# Designing a nanobody against a Streptomyces DUF4232 protein

The target is a DUF4232 domain-containing protein from Streptomyces antimycoticus.

Target sequence: MDYDGQQTARVVLKNTGTADCTMVGFPGLQLQTAHGDTWDLPRSHAKPKPVRLSEGERVGFDITLLASTHDDDRKFEPNQVVITPPNERRNLLLDWPYGGALLDQSGATHPGTYLGPVSAAE

Starting nanobody, numbered sequentially rather than by an antibody scheme: QVQLVESGGGLVQAGGSLRLSCAASRSIPRIDIMGWYRQAPGKQRELVADIRIDGNTLYADSVKGRFTIARDNAKNTAYLQMNSLKPEDTAVYYCNALRGTEVEWYLWGQGTQVTVSS

Modelled complex:
């Protein structure tokens, strides 16, 4: 982690299909503001590992978050989030469950807000 | 702003007490479970206590009778009252907030150090 004050969110999804599947890689994740602005989050450097799922089993991934802390920061205020699981066309549109603003680093090479790969939920 | 803030850690003598607070942003509309985990050096993070929005609680066996968890839903804040502290309670204590049922969202705090001296 390159920044002080980062927090980790973990998103856990359930396999609702009727067949076993294997997921590997990173989800797609796009943050959206109430005004239609979007930010596609970059991936961490972590190495993905395959996750096998039976019906009803769960898979998760981490989001590392860097909140805005100063009045003059460029801010991104998420309202909704679009999640695309690895190797799937379908996406999930979800309400962003947290408050506050992130530091807007959409143009940065090494932002403090980024995605981890899918892993077993436990 | 910071999404989940722990406070109340510190150094205390064995037999003493501390009260930890975990404040979540009030803009988070519903937190189903708030909880405390701890991690001592070289050990895995373990559940200490959690409390559901309906008030139901769960405690690790090692803290039953000594620790009490409570929450104030209007403030989106959980409290861990830690009494009769032992050196074995020394750890970094992390707050965790869970929201959702079919898609579960977990948020971890940065942790607060608790050190119990003999």
């Amino acid at each position: 982690m390159d920044y002080d004050g980062q927090q980790t969110a973990r998103v856990v999804l359930k396999n609702t299909g009727t067949a076993d599947c294997t997921m590997v890689g990173f989800p797609g994740l796009q943050l959206q503001t109430a005004h239609g602005d979007t930010w596609d989050l970059p991936r961490s450097h972590a190495k993905p590992k395959p996750v096998r799922l039976s019906e009803g089993e769960r898979v998760g991934f981490d989001i590392t978050l860097l909140a805005s802390t100063h009045d003059d920061d460029r801010k991104f205020e998420p309202n909704q989030v679009v999640i695309t699981p690895p190797n799937e066309r379908r996406n999930l549109l979800l309400d962003w469950p947290y408050g506050g603003a992130l530091l807007d680093q959409s143009g940065a090479t090494h932002p403090g807000t980024y995605l981890g790969p899918v892993s077993a939920a436990e | 702003q910071v999404q989940l803030v722990e406070s109340g850690g510190g150094l205390v003598q064995a037999g003493g007490s501390l009260r930890l607070s975990c404040a979540a942003s009030r803009s988070i509309p519903r937190i189903d479970i708030m909880g405390w985990y701890r991690q001592a050096p070289g050990k895995q993070r373990e559940l200490v206590a959690d409390i559901r929005i309906d008030g139901n609680t769960l405690y690790a066996d090692s803290v039953k009778g000594r620790f009490t968890i409570a929450r104030d839903n209007a403030k989106n804040t959980a409290y861990l009252q830690m009494n009769s502290l032992k050196p074995e309670d020394t750890a970094v204590y992390y707050c965790n907030a869970l929201r959702g049922t079919e898609v579960e969202w977990y948020l971890w705090g940065q942790g607060t150090q608790v050190t119990v001296s003999s």

All structures and mutation effects here are inferred from computer predictions, not measured.

## CDR3 and the patch around target Leu94

Relative to the starting sequence, V103A seems to favor complex formation. In CDR3, Val103 rests against the target's Leu13 and Leu94, whereas alanine only grazes these and nearby Val11 and Val12. Elsewhere, binder Val2 reaches target Tyr98, Gln3 meets Ala67, and Ser27 hydrogen-bonds to the backbone of Gly100. A smaller side chain may let the nanobody settle more comfortably. This design becomes the parent sequence.

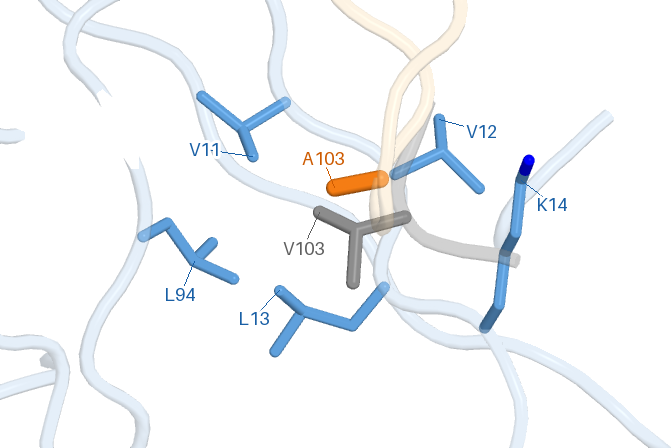
V103A beside target Val11, Val12, Leu13 and Leu94, with the old side chain gray, the new one orange and target residues blue. In every panel, a dashed line is a polar contact in that particular model; only those that persist from model to model count as bonds in the text.

Swap in E102Y and the nanobody ends up a much weaker predicted binder. Glu102, also in CDR3, lies against target Leu94. An aromatic ring might seem a natural partner for leucine, but the model can no longer place the binder reliably, perhaps because the ring is too bulky.

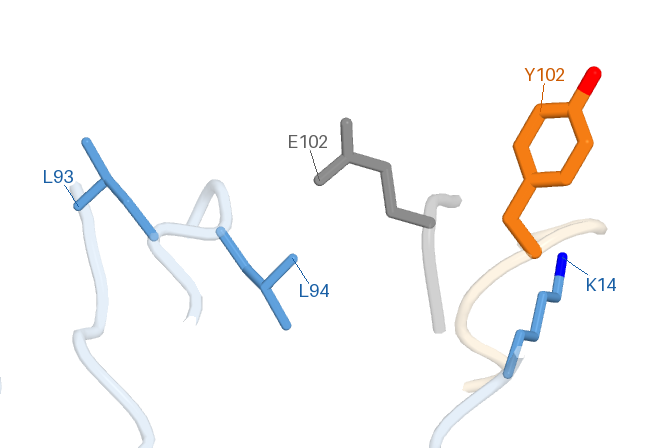
E102Y laid onto the parent's pose, near target Lys14, Leu93 and Leu94.

With I28F+A103V+W105M, the design is predicted to bind far less readily. No convincing complex emerges. In the parent, CDR1's Ile28 touches target Tyr98, and CDR3's Trp105 nestles among target Val11, Val81, Leu94, Trp96, Pro97 and Tyr98. Methionine may fill that hydrophobic site poorly, but it arrives with a new ring at 28 and the restored valine at 103, so its share is unknown.

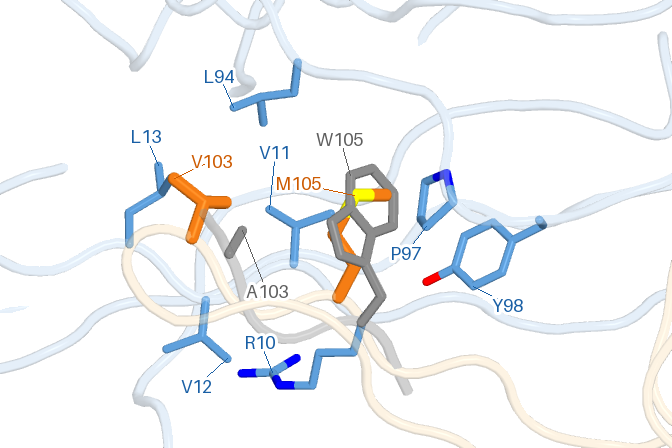
W105M and A103V near target Val11, Leu13, Leu94, Pro97 and Tyr98.

## The target strand through Arg10 and Val12

With I28V+E104I+Y106S in place, the binder appears to fall far short of the parent. CDR3 normally pairs with a target strand, backbone to backbone: Glu104 with Val12, and Tyr106 with Arg10. Glu104 also forms a salt bridge with target Arg58, while Tyr106 leans on Arg10 and Val12. The mutations remove that charge and ring and shorten residue 28. Any of these could explain why the binding position becomes uncertain.

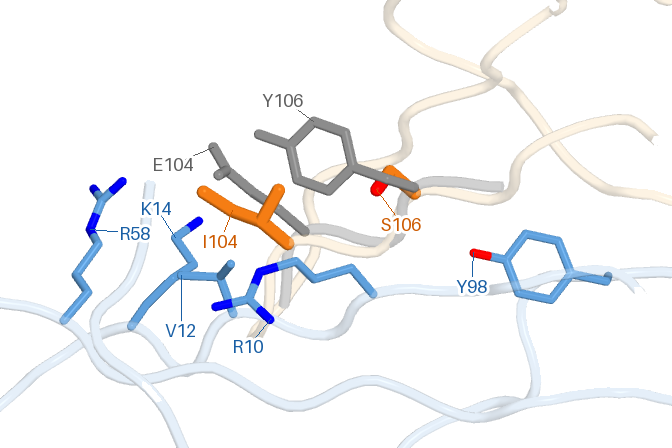
Y106S and E104I with target Arg10, Val12 and Arg58.

Under Y106N alone, the predicted interaction is strongly disfavored. Asparagine could in principle keep tyrosine's backbone hydrogen bonds to target Arg10 and Tyr98, yet no dependable pose results. This suggests that the ring's cover over Arg10 and Val12 matters alongside the backbone pairing.

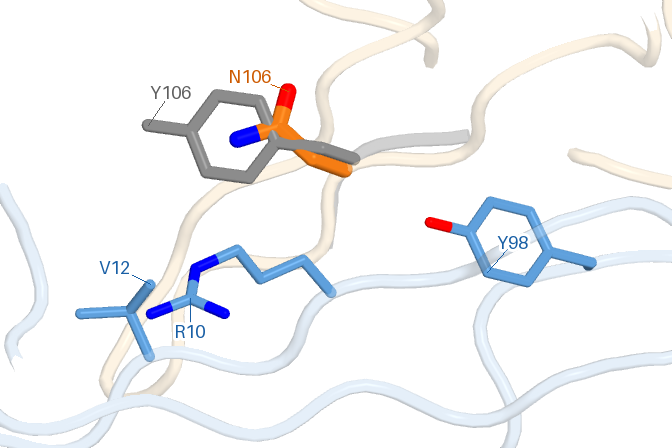
Y106N near target Arg10, Val12 and Tyr98.

## The target's Pro97 to Gly100 loop

For S27R+I28V+R99H, predicted binding worsens. In CDR1, Arg27 lies against target Gly99 and Gly100 but lacks serine's hydrogen bond, and Val28 only brushes Pro97 and Tyr98, losing isoleucine's backbone bond to Tyr98. In CDR3, His99 still meets target Pro97, without arginine's hydrogen bond. Binder Tyr106 also loses its bond to Tyr98. The grip on this loop seems to loosen, though no single mutation can be blamed.

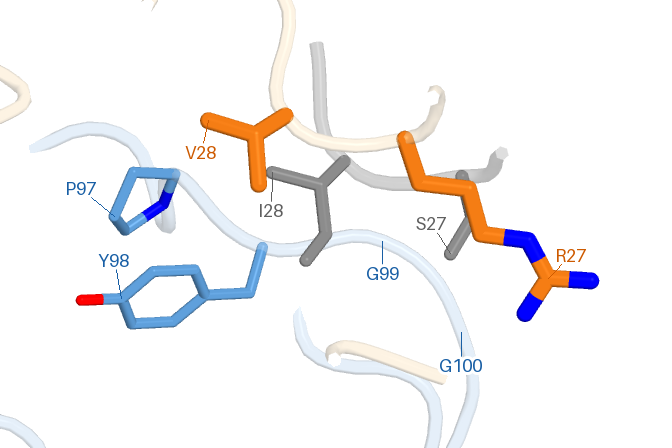
S27R and I28V beside target Pro97, Tyr98, Gly99 and Gly100.

## Along CDR3, from Leu94 to Arg10 on the target

Compared with the parent, S27Y+E102W+E104A seems to disfavor complex formation heavily. The design gives up Ser27's hydrogen-bonding side chain and Glu104's salt bridge to target Arg58, and puts a large ring beside target Leu94. With no trustworthy pose, these effects cannot be separated.

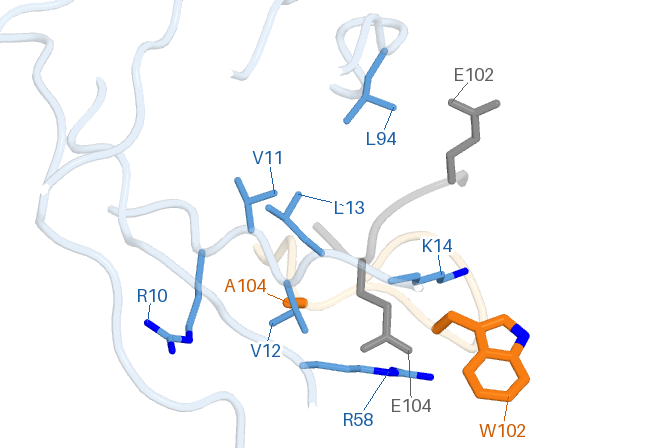
E102W and E104A laid onto the parent's pose, near target Val12, Lys14, Arg58 and Leu94.

Swap in E102W by itself and the binder is again predicted to be much weaker. This mutation is thus enough to leave the docking unresolved. As with tyrosine, the spot beside target Leu94 may not accommodate a ring, or the glutamate's charge may be missed.

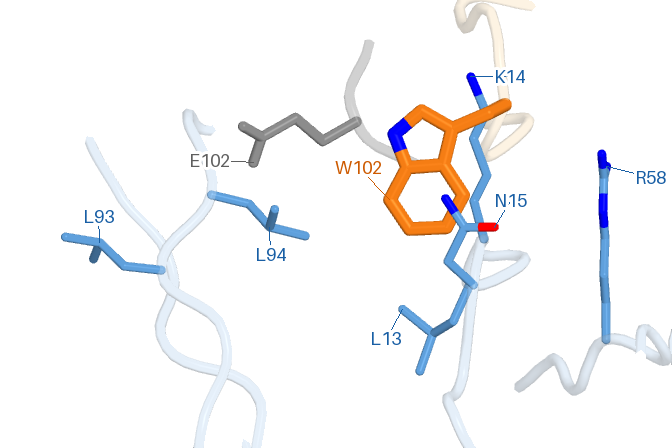
E102W laid onto the parent's pose, near target Lys14, Arg58 and Leu94.

Carrying R99S+T101Y+E102F, the nanobody is expected to bind much less readily. Serine removes the long side chain that reaches target Pro97, tyrosine replaces a CDR3 threonine with no steady contact, and phenylalanine takes the place beside target Leu94. The lack of a reliable complex fits the other aromatics at 102, although its companions may contribute.

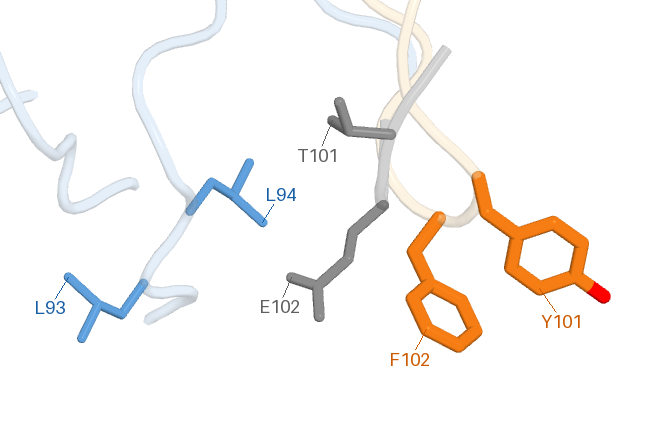
E102F and T101Y near target Leu93 and Leu94.

With Y106H in place, the binder appears to underperform the parent by a wide margin. Histidine keeps a ring, but a smaller, more polar one that presumably covers target Arg10 and Val12 less well than tyrosine. The model finds no convincing arrangement.

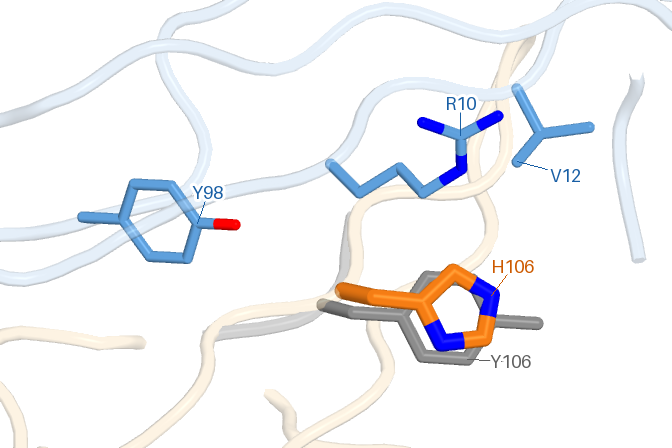
Y106H near target Arg10, Val12 and Tyr98.

Under A103D, the modelled interaction is sharply disfavored. Alanine sits lightly by target Val11, Val12, Leu13 and Leu94, and aspartate yields no credible pose. Both alanine and valine are accommodated here, so the likely problem is a charge forced into hydrophobic surroundings.

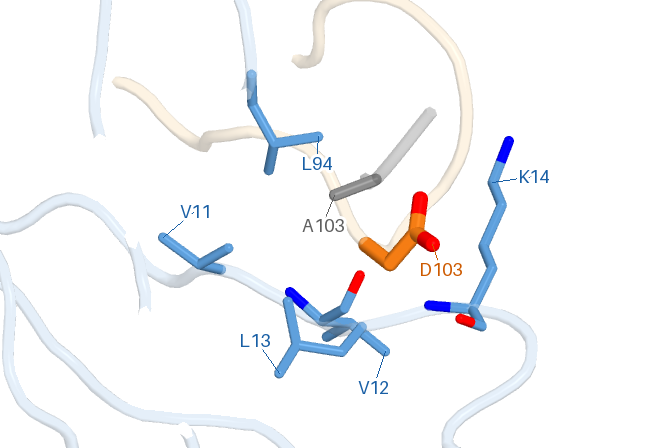
A103D laid onto the parent's pose, among target Val11, Val12, Leu13 and Leu94.

For Y106R, predicted binding worsens, though less than with asparagine or histidine. Arginine preserves the backbone pairing with target Arg10 but loses the side-chain packing against Arg10 and Val12, along with the bond to Tyr98. Binder Val2 also slips off target Tyr98 and Gly100. A long side chain may be a partial substitute, but tyrosine remains preferred.

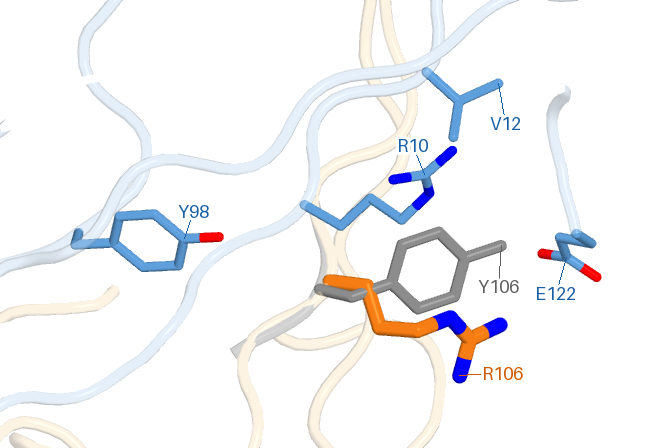
Y106R with target Arg10, Val12, Tyr98 and Glu122.

## Around target Pro97 and Tyr98

Relative to the parent, I28Y+I33V+N56S seems to favor complex formation strongly. Tyr28 gives up isoleucine's backbone bond to target Tyr98 but lies against both Pro97 and Tyr98, good partners for an aromatic ring. Framework Trp108 gains contact with target Thr8, while Arg99 loses its hydrogen bond to target Pro97.

Positions 33 in CDR1 and 56 in CDR2 have no steady target contact before or after. Tyr28 is therefore the most visible explanation, but it is never tested alone, and the others could act indirectly. All three mutations pass into the new parent.

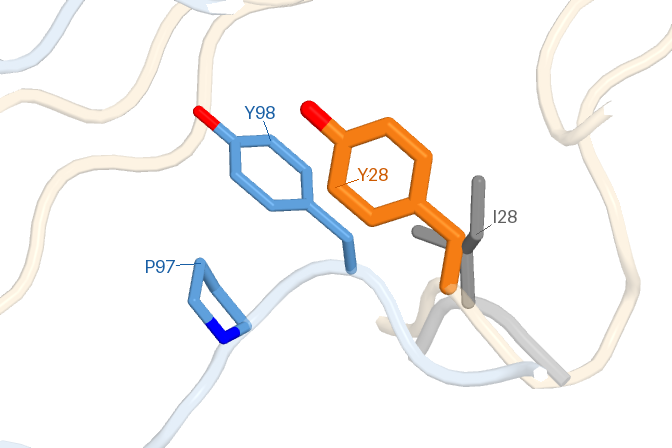
I28Y beside target Pro97 and Tyr98.

Swap in R99K and the nanobody ends up a stronger predicted binder. Arginine and lysine are both positively charged, and each only skims target Pro97, so the contacts do not explain the gain. Lys99 joins the parent sequence.

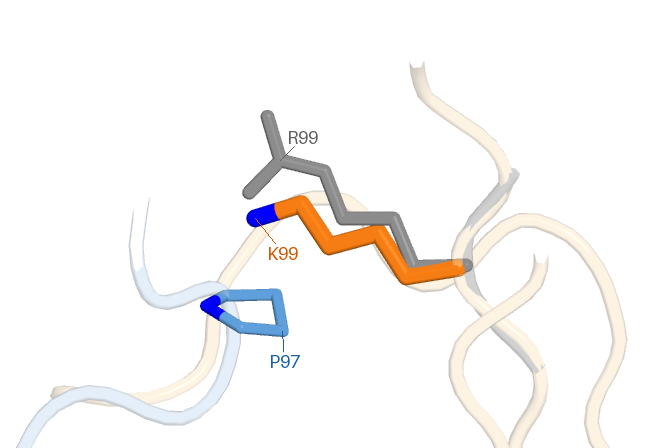
R99K near target Pro97.

With S27F, the design is predicted to bind less readily. Phenylalanine reaches target Tyr98 but abandons serine's contact with Gly99 and its hydrogen bond to the Gly100 backbone. Glycines leave the backbone exposed, which probably suits a small polar partner. That also fits the earlier designs carrying arginine or tyrosine here.

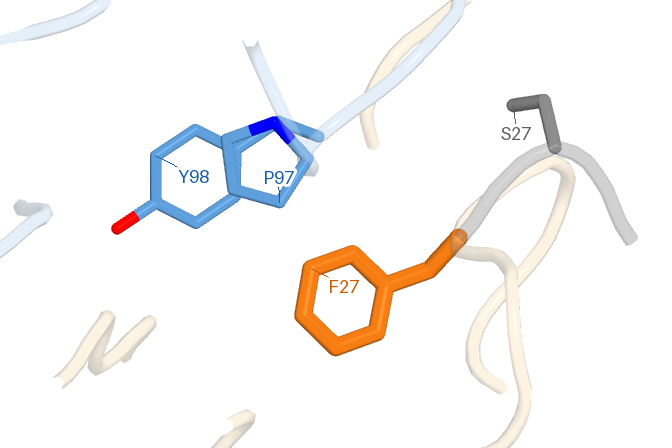
S27F near target Pro97 and Tyr98, with the parent laid onto the new pose.

With L107E in place, the binder appears to do far worse than the parent. CDR3's Leu107 sits against target Ala9 and Tyr98. Glutamate makes only glancing contact with Pro97 and Tyr98, and the nanobody adopts a different pose, plausibly because this nonpolar site cannot compensate for burying a charge.

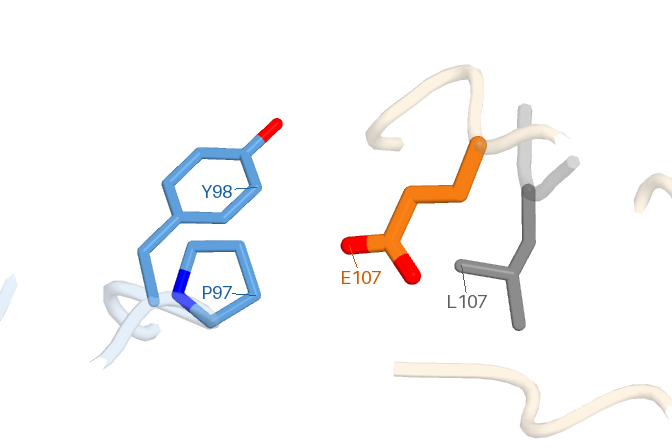
L107E near target Pro97 and Tyr98, with the parent laid onto the new pose.

## What this target wants

The best design carries I28Y+I33V+N56S+R99K+V103A. It has a confidently modelled interface and is predicted to bind far better than the starting nanobody.

Final sequence: QVQLVESGGGLVQAGGSLRLSCAASRSYPRIDVMGWYRQAPGKQRELVADIRIDGSTLYADSVKGRFTIARDNAKNTAYLQMNSLKPEDTAVYYCNALKGTEAEWYLWGQGTQVTVSS

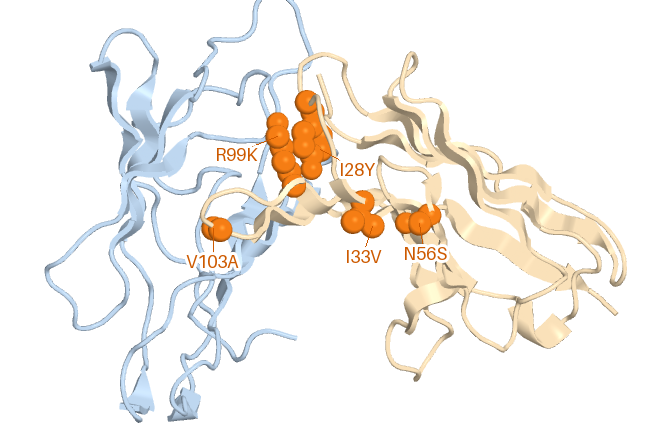
The final complex, with the target pale blue, the binder pale orange and the side chains that differ from the start as orange spheres.

The predictions favor a CDR3 that runs alongside the target's strand, with binder Glu104, Tyr106 and framework Trp108 pairing through their backbones with target Val12, Arg10 and Thr8. Tyrosine is preferred at 106, and hydrophobic leucine at 107. Trp105 in its hydrophobic site and Glu104 opposite target Arg58 also look worth keeping, though neither is mutated alone.

Around this core, the predictions favor glutamate at binder position 102, a small nonpolar residue at 103 and lysine at 99. Against the target's Pro97 to Gly100 loop, they favor a small hydrogen-bonding serine at 27 and tyrosine at 28, the latter tested only together with Val33 and Ser56. They argue against aromatics at 102, bulk at 27, acidic side chains at 103 or 107, and trading Tyr106 for a smaller polar or a charged residue.